# Designing a minibinder for an IrrE N-terminal-like domain

Our target is an IrrE N-terminal-like domain-containing protein from Actinomycetes.

Target sequence: MWDPQRTADEYGVPVHVVRLPDGLAGCTDGAQVWVDDRLTHTERRCTLAHELVHVWAGHTGHQSPKVEAWVRRTTTRLLLRGHDVERVLRTEPTLWDAAERLGVTVPVLTDHLHTTQGAHLSRVK

Starting binder, 76 residues: NAYERLMEKLLRIAERRGDPEAYEYLVKRYRSSGGDSEEIIDIMADLMERFNVSFRELRPVLRMLYRAEFEALEED

A model of the two together, with the target as the first chain:
């Protein structure tokens, strides 16, 4: 299972846990990452993964909605790489319980389900 | 085509590392693939987890994949 914090350490990407504006879980300038200090452990893991994909792709500023959708798809695939997602969904009583067991947030799990049901996500706002 | 170029870069990474198991894995994936560029993300994840390839080594491949998806957004 991919560990985004280990990757950040390996690349020398500083990760700052700070209070961010309401509605902003994380951001990056392409060299370092800021994550909101109110995030749970799982939320931080998923947020850091998302920002690292931006760093990896060479993004330094604002990206279009289409590029952000691509980043989400890429992040989701990296976080859920493995064949047990379907089994977890069949054995857990709720989507929340399944996401918790998988170590991801519900939005990440939901994005995975849309990707596996269709080869191509259309629009992401 | 973009998928072929992406796979060629991945094969070159395995060659530079001197990793015949990673090379054989990539050849197998290339032969069995339908040419879907999104499989490249899965392959990169496998290379990191199973073959200890770093994010730094894979960065050029991800950037090429990004450019193939968003040509109009990238001129460099």
């Amino acid at each position: 299972m991919w560990d985004p914090q280990r990757t950040a350490d390996e690349y020398g990407v500083p990760v700052h846990v700070v209070r961010l504006p309401d509605g902003l879980a994380g951001c990056t300038d392409g060299a370092q990452v800021w994550v909101d200090d109110r995030l749970t452990h799982t939320e931080r893991r998923c947020t850091l993964a998302h920002e690292l994909v931006h760093v990896w792709a060479g993004h330094t500023g604002h990206q279009s909605p289409k590029v952000e959708a691509w980043v989400r798809r890429t992040t989701t695939r990296l976080l859920l790489r493995g064949h047990d997602v379907e089994r977890v969904l069949r054995t857990e009583p709720t989507l929340w319980d399944a996401a918790e067991r998988l170590g991801v947030t519900v939005p990440v799990l939901t994005d995975h389900l849309h990707t596996t049901q269709g080869a191509h996500l259309s629009r992401v706002k | 085509n973009a998928y072929e170029r992406l796979m060629e870069k991945l094969l070159r990474i395995a060659e530079r590392r001197g990793d015949p198991e990673a090379y054989e894995y990539l050849v197998k994936r290339y032969r069995s693939s339908g040419g879907d560029s999104e499989e490249i993300i899965d392959i990169m994840a496998d290379l990191m987890e199973r073959f200890n390839v770093s994010f730094r080594e894979l960065r050029p491949v991800l950037r090429m994949l990004y450019r193939a998806e968003f040509e109009a957004l990238e001129e460099d």

Every structure and every effect on binding here is a computer prediction, not a measurement.

## 1. Positions 49 and 69

We begin by mutating the binder's glutamate 49 to lysine, in helix 3, and glutamate 69 to phenylalanine, in helix 4. The starting design, our parent, cannot be placed reliably on the target, so neither glutamate has known partners. Adding these mutations should make binding weaker. The variant's placement is also uncertain, leaving no contacts to explain why. We keep the parent.

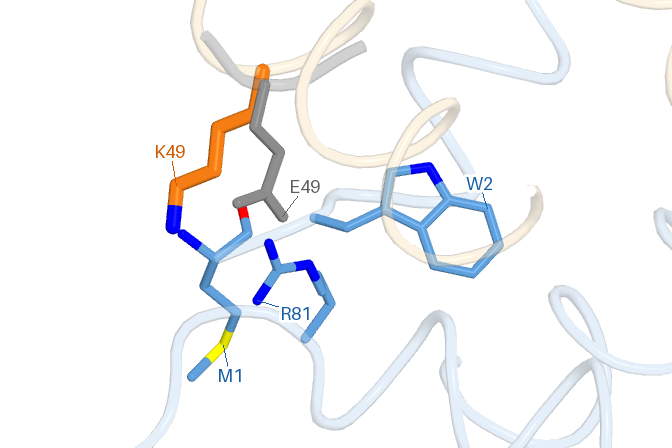
Glutamate 49 to lysine, with the old side chain gray, the new one orange, and the target's Met1, Trp2 and Arg81 blue. In every panel, a dashed line is a polar contact in that particular model; the text counts only contacts that most of the models share.

## 2. Positions 56 and 62

Now take arginine 56 to lysine and leucine 62 to tyrosine, both in helix 4 and without established contacts. The predicted effect on binding is negative. One mutation keeps a charge and the other adds an aromatic ring, but with the complex still unsettled, we cannot say which matters.

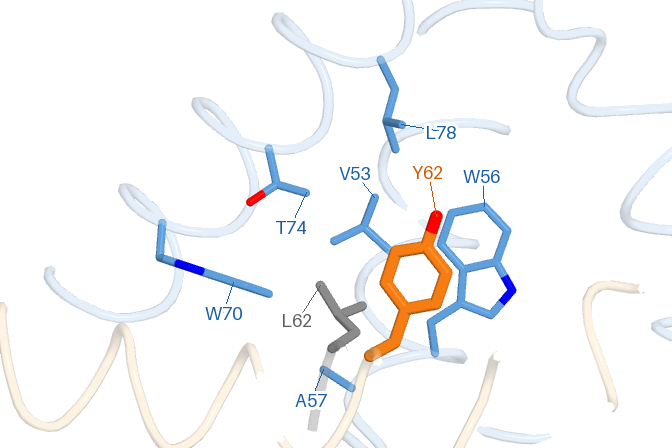
Leucine 62 to tyrosine, with the target's Trp56, Ala57 and Trp70.

## 3. Positions 45 and 58

Here we change alanine 45 to glycine in helix 3 and leucine 58 to lysine in helix 4, again with no known partners. The computed result is weaker binding. Trading a greasy side chain for a charge can be costly, but no dependable arrangement emerges to test that idea.

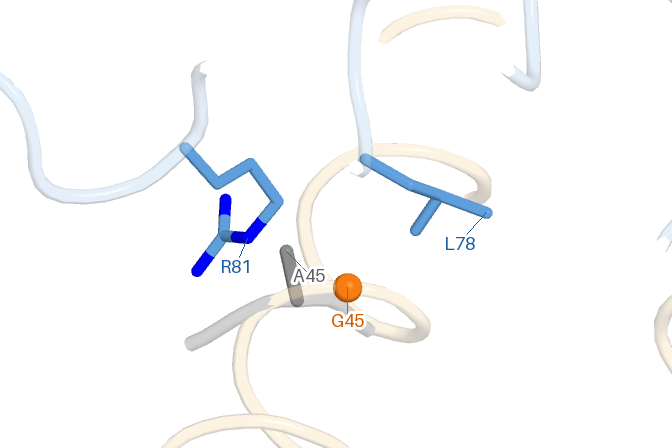
Alanine 45 to glycine, with the target's Leu78 and Arg81.

## 4. Positions 59 and 62

Consider arginine 59 to tryptophan and leucine 62 to lysine, on neighboring turns of helix 4, whose contacts are unknown. This variant is predicted to bind less tightly than the parent. It finds no convincing position either, so the cause is open and we keep the starting design.

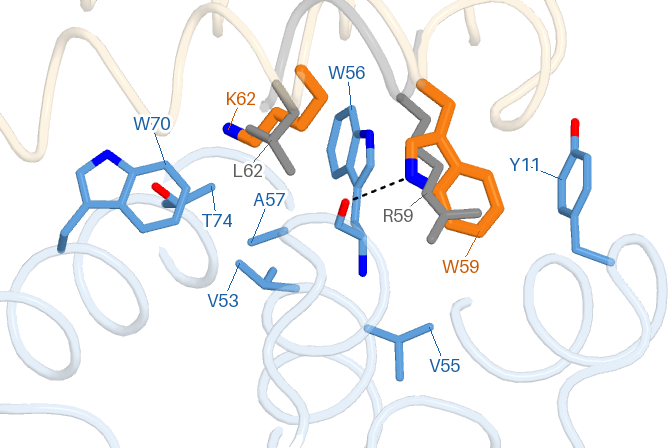
Leucine 62 to lysine and arginine 59 to tryptophan, with the target's Tyr11, Trp56 and Trp70.

## 5. Positions 45 and 63

We pair alanine 45 to glycine with arginine 63 to isoleucine, in helix 4. Neither old residue has an assigned partner. Predicted binding increases, and this becomes the parent.

Now we have an interface to read. Gly45 makes a backbone hydrogen bond to the target's loop residue Arg81, and Ile63 rests against the target's Ala57. Glycine may leave room for the arginine, while isoleucine suits a small nonpolar neighbor. But glycine did not rescue variant 3, so we credit the pair.

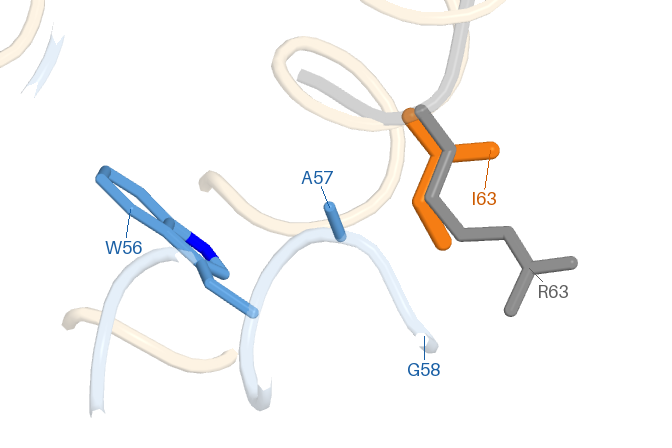
Arginine 63 to isoleucine, with the target's Trp56, Ala57 and Gly58.

## 6. Positions 38 and 46

In helix 3, we try glutamate 38 to threonine and aspartate 46 to tyrosine. Glu38 forms salt bridges with the target's Arg73 and Arg77, also leaning on Arg77 and reaching it through a backbone hydrogen bond. Asp46 pairs with the target's Arg81. The takeaway is that predicted binding deteriorates. The binder loses its defined position, plausibly because removing both acids at once leaves this arginine-rich surface poorly matched.

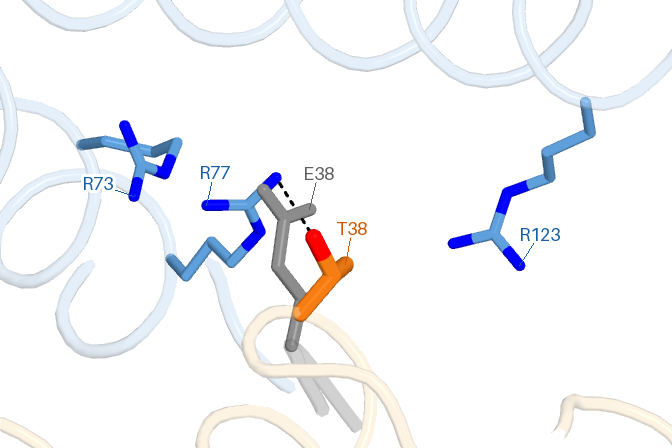
Glutamate 38 to threonine, with the target's Arg73 and Arg77.

## 7. Positions 42, 46, 56 and 69

This variant combines aspartate 42 to glutamate, aspartate 46 to leucine, arginine 56 to phenylalanine and glutamate 69 to leucine. The three acids form salt bridges with the target's Arg77, Arg81 and Arg73, respectively. Asp42 also lies against Arg81, Glu69 against the target's Trp70, and Arg56 against its Tyr11.

Adding these mutations should make binding much weaker. No reliable complex remains. Losing the charge at 46 is a recurring suspect, though any of the four could contribute.

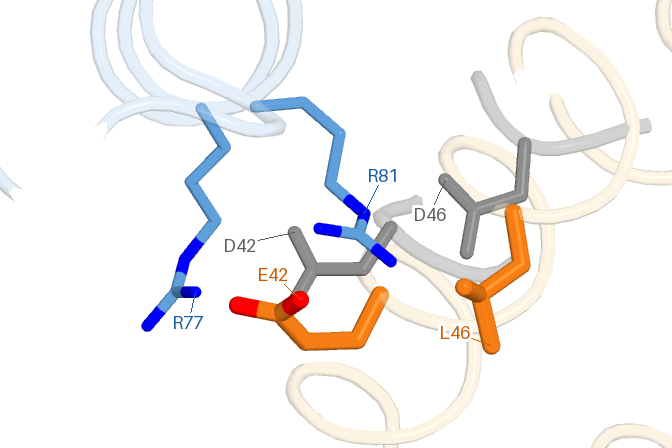
Aspartate 42 to glutamate and aspartate 46 to leucine, with the target's Arg77 and Arg81.

## 8. Positions 69 and 70

Along helix 4, we change glutamate 69 to valine and phenylalanine 70 to tyrosine. Glu69 meets the target's Trp70 and Arg73, and Phe70 meets its Val67. The predicted effect on binding is negative. The new residues still touch Trp70 and Val67, but the salt bridge goes, as does the contact between the binder's Ile63 and the target's Ala57. The helix may sit less snugly, though we cannot separate the two mutations.

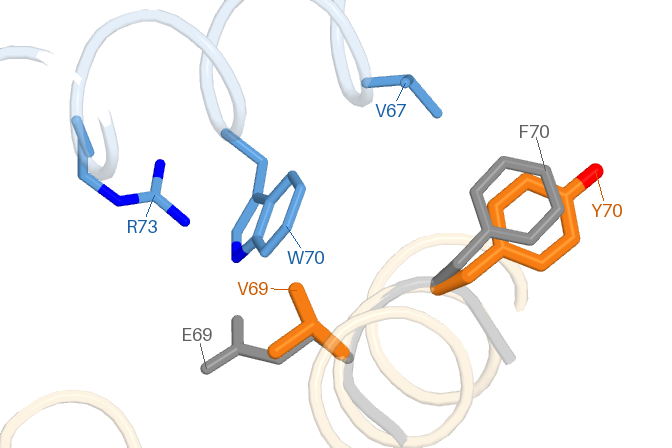
Glutamate 69 to valine and phenylalanine 70 to tyrosine, with the target's Val67, Trp70 and Arg73.

## 9. Positions 55 and 73

Look toward the ends of helix 4, at phenylalanine 55 to isoleucine and leucine 73 to glutamine. Phe55 nestles among the target's Thr7, Tyr11 and Trp56, with a backbone hydrogen bond to Trp56. Leu73 lies along the target's Lys66. The calculation gives weaker binding. Placement becomes uncertain, perhaps because isoleucine cannot fill the space that a flat ring occupies among aromatic neighbors.

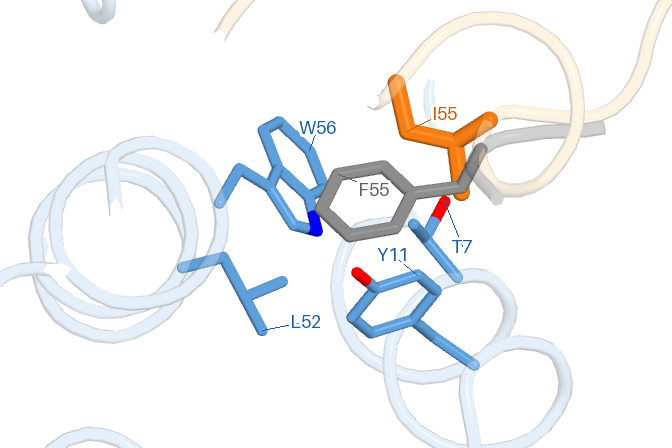
Phenylalanine 55 to isoleucine, with the target's Thr7, Tyr11, Leu52 and Trp56.

## 10. Positions 62 and 66

In the middle of helix 4, we take leucine 62 to methionine and tyrosine 66 to phenylalanine. Leu62 touches the target's Trp56, Ala57 and Trp70, and Tyr66 touches its His59, Val67 and Trp70. This variant is predicted to bind far more tightly than the parent, and we carry it forward.

Both residues keep their partners, and Phe66 adds Ala57. The binder's Arg56 and Arg59 gain hydrogen bonds to the target's backbone at Tyr11 and Val55. A flexible methionine and a ring without a hydroxyl probably fit this largely nonpolar surface better. Notice that the gain comes even though Glu38 and Glu69 lose their salt bridges to the target's Arg73.

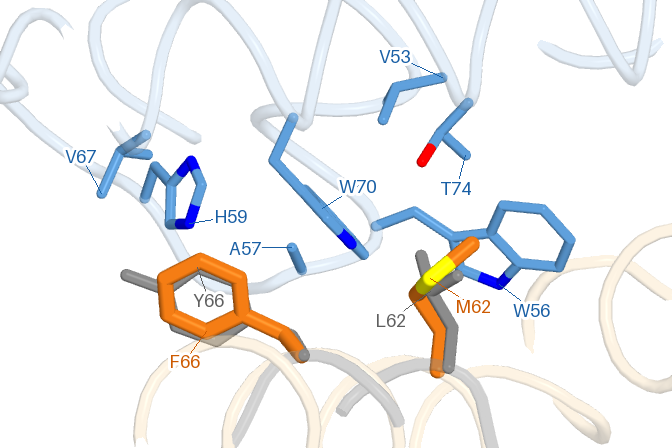
Tyrosine 66 to phenylalanine and leucine 62 to methionine, with the target's Trp56, Ala57, His59, Val67 and Trp70.

## 11. Positions 38 and 59

Next come glutamate 38 to leucine and arginine 59 to glycine. Glu38 pairs with the target's Arg77, while Arg59 hydrogen-bonds to its Tyr11 and Val55 backbone and lies across its Trp56. Predicted binding decreases sharply, and the binder no longer settles in one place. Leucine may be awkward beside the arginine, or glycine may loosen helix 4 while giving up side-chain contacts.

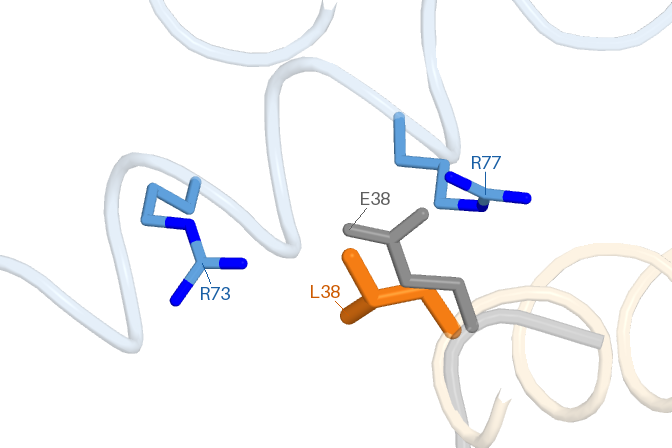
Glutamate 38 to leucine, with the target's Arg73 and Arg77.

## 12. Positions 70 and 74

At the far end of helix 4, we try phenylalanine 70 to methionine and glutamate 74 to aspartate. Phe70 contacts the target's Val67, and Glu74 has no consistent partner. Here the takeaway is that predicted binding improves, so we have a new parent.

Met70 now leans on the target's Trp70, Asp74 grazes its Lys66, and the binder's Glu38 regains its bridge to Arg73. Methionine may mold well to the tryptophan ring, with the acid complementing the nearby lysine.

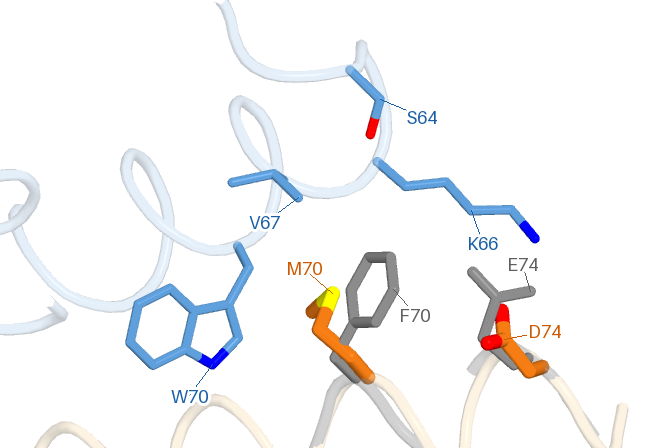
Phenylalanine 70 to methionine and glutamate 74 to aspartate, with the target's Lys66, Val67 and Trp70.

## 13. Positions 59 and 66

What about arginine 59 to serine with phenylalanine 66 to tyrosine? Arg59 engages the target's Val55 backbone and Trp56, and Phe66 sits among its Ala57, His59, Val67 and Trp70. Adding these mutations should make binding weaker.

Yet both make new hydrogen bonds, Ser59 to the target's Tyr11 and Tyr66 to its His59. These may not repay the cost of burying hydroxyls and losing arginine's contacts. That fits a preference for Phe66, without isolating it.

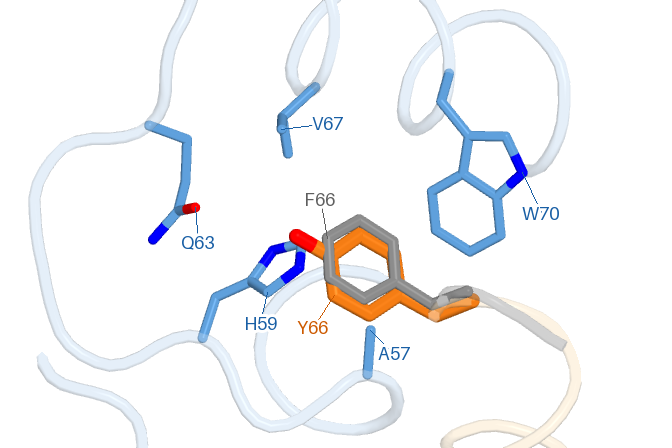
Phenylalanine 66 to tyrosine, with the target's Ala57, His59, Val67 and Trp70.

## 14. Positions 38 and 45

Back in helix 3, we change glutamate 38 to proline and glycine 45 to lysine. Glu38 bridges the target's Arg73 and Arg77, and the backbone of Gly45 bonds to its Arg81. The predicted effect on binding is strongly negative, and the arrangement becomes unreliable. Proline constrains the backbone, while lysine brings bulk and positive charge toward an arginine. Either could be responsible.

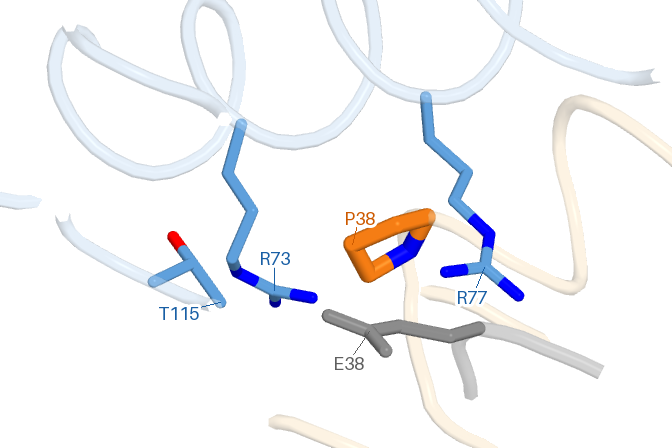
Glutamate 38 to proline, with the variant overlaid on the parent's pose beside the target's Arg73 and Arg77.

## 15. Positions 59 and 69

Here are two shorter side chains, arginine 59 to alanine and glutamate 69 to aspartate. Arg59 contacts the target's Val55 and Trp56, and Glu69 its Trp70 and Arg73. Computed binding is essentially unaltered, and the parent stays.

Ala59 only brushes Trp56. Asp69 keeps Trp70 and hydrogen-bonds to it, and the binder's Met70 reaches the target's Lys66, while both salt bridges to Arg73 disappear. Gains may offset losses, but neither long side chain seems essential.

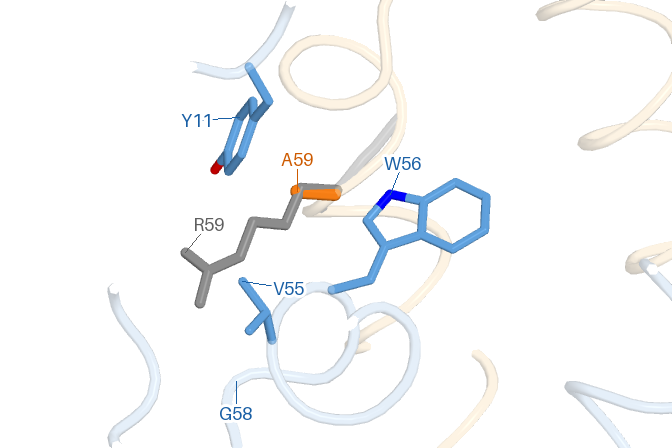
Arginine 59 to alanine, with the target's Tyr11, Val55 and Trp56.

## 16. Positions 46, 49, 55 and 73

We now combine aspartate 46 to asparagine, glutamate 49 to glutamine, phenylalanine 55 to leucine and leucine 73 to threonine. Both acids pair with the target's Arg81, and Glu49 also holds the backbone of its Met1 and Trp2. Phe55 contacts the target's Thr7, Tyr11, Leu52 and Trp56, while Leu73 skims its Lys66.

The variant is predicted to bind far less tightly than the parent. The amides offer Arg81 only hydrogen bonds, Gln49 releases Met1 and Trp2, and Leu55 misses Thr7 and Leu52. The binder's Asp42 also loses its bridge to Arg77. New contacts, including a hydrogen bond from Thr73 to Lys66, apparently cannot replace the lost charges and ring.

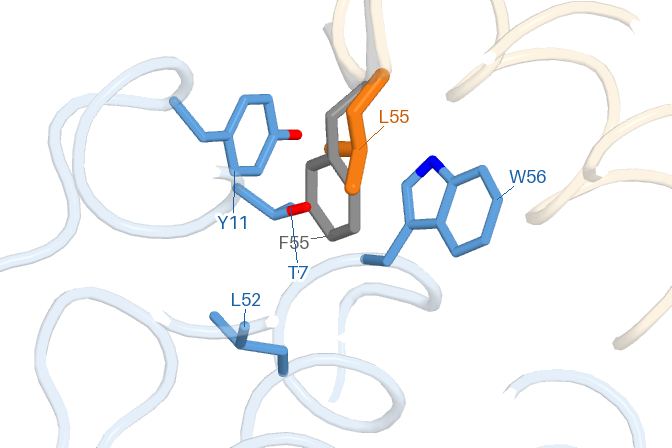
Phenylalanine 55 to leucine, with the target's Thr7, Tyr11, Leu52 and Trp56.

## 17. Positions 11, 38, 59 and 69

Take leucine 11 to phenylalanine, glutamate 38 to alanine, arginine 59 to lysine and glutamate 69 to threonine. Leu11, in helix 1, has no lasting target contact. Glu38 bridges the target's Arg73 and Arg77, Arg59 meets its Val55 and Trp56, and Glu69 its Trp70 and Arg73. Predicted binding increases, making this our parent.

Phe11 stays off the interface. Ala38 makes a backbone hydrogen bond to Arg77, Lys59 rests on Trp56 and bonds to the target's Tyr11, and Thr69 keeps Trp70. These contacts do not readily explain the gain, but they suggest that the salt bridges from 38 and 69 are dispensable.

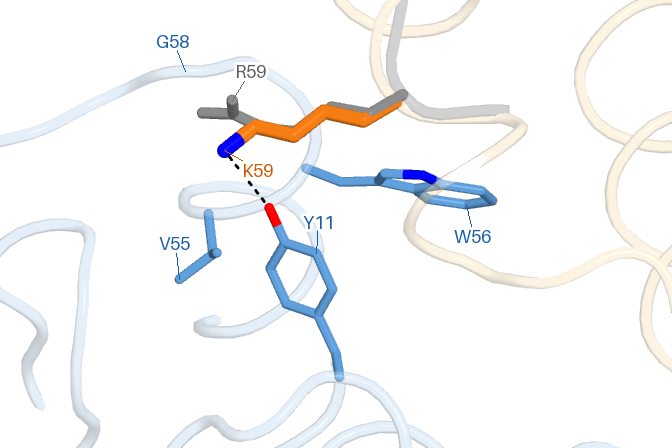
Arginine 59 to lysine, with the target's Tyr11, Val55 and Trp56.

## 18. Positions 49 and 73

Consider glutamate 49 to lysine with leucine 73 to tyrosine. Glu49 links the target's Met1, Trp2 and Arg81, and Leu73 rests on its Lys66. The takeaway is that predicted binding deteriorates badly.

The whole binder shifts. Lys49 pairs with the target's Glu10, Tyr73 just reaches its Arg73, and the binder's Ile41 leaves the target's Thr74 and Arg77. Reversing the charge beside Arg81 is a likely cause, though the bulkier tyrosine may contribute.

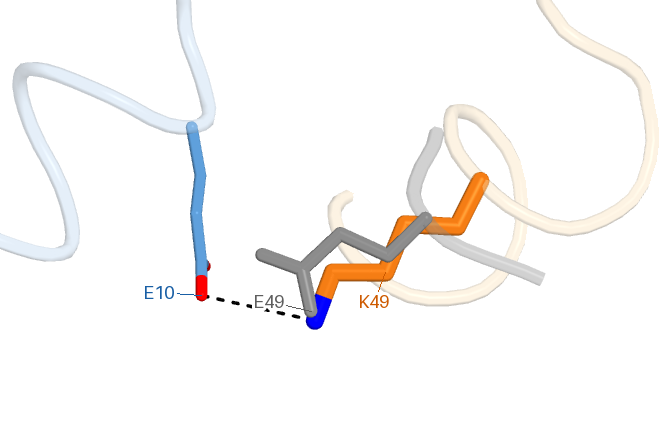
Glutamate 49 to lysine, with the old binder overlaid on the new pose beside the target's Glu10.

## 19. Positions 44 and 56

We turn to methionine 44 to leucine, in helix 3, and arginine 56 to glycine, in helix 4. Met44 touches the target's Trp56, while the binder's Arg56 lies against the target's Tyr11 and bonds to its backbone. Adding these mutations should make binding tighter, and we keep them.

Leu44 retains the tryptophan contact. Gly56 makes only a glancing contact with Tyr11, and Lys59 loses its hydrogen bond there, but Phe55 now reaches the target's Val55. Perhaps the trimmed side chain lets that neighboring ring settle further in.

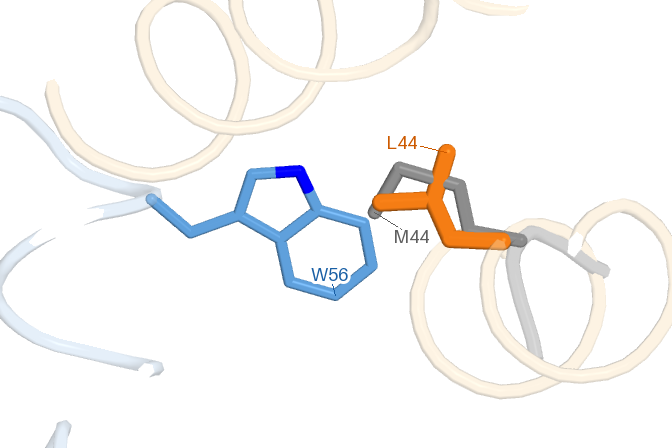
Methionine 44 to leucine, with the target's Trp56.

## What this target wants from a binder

Variant 19 is our best design, with a confidently modelled interface and far stronger predicted binding than the start. It carries the mutations from variants 5, 10, 12, 17 and 19.

Final binder: NAYERLMEKLFRIAERRGDPEAYEYLVKRYRSSGGDSAEIIDILGDLMERFNVSFGELKPVMIMLFRATMEALDED

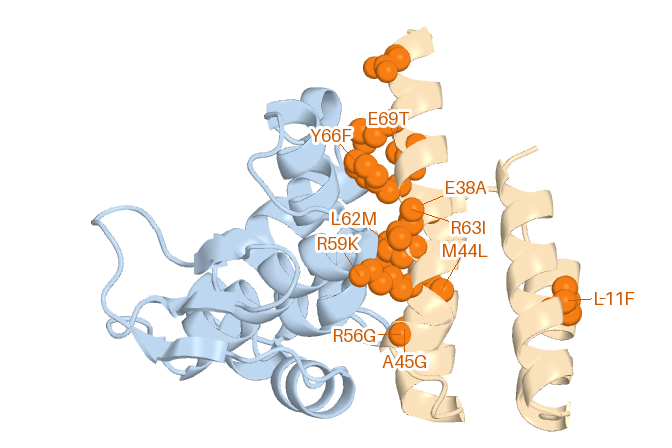
The whole final complex, with the target pale blue, the binder pale orange, and side chains that differ from the start as orange spheres.

Mutations always came in groups, so preferences at single positions are inferences. On the binder's helix 3, the predictions favor acids at 42, 46 and 49, facing the target's Arg77 and Arg81, with Glu49 also holding the target's first two residues. They favor small residues at 38 and 45, whose backbones bond to those arginines. Nonpolar Ile41 meets the target's Thr74, Arg77 and Leu78, while Leu44 and Met48 cover its Trp56.

On helix 4, they favor a mostly hydrophobic face. Phe55 fills the site by the target's Tyr11 and Trp56. Leu58, Met62, Ile63, Leu65, Phe66 and Met70 spread over the surface around the target's Trp56, Ala57 and Trp70, and Leu73 and Asp74 flank its Lys66. Positions 56, 59 and 69 look more forgiving, ending as glycine, lysine and threonine.

The predictions argue against neutralizing the binder's Asp46 or Glu49, placing lysine near the target's Arg81, replacing the ring at 55 with an aliphatic side chain, or putting tyrosine at 66. Above all, they favor a close nonpolar fit and well-placed acids over simply adding hydrogen bonds.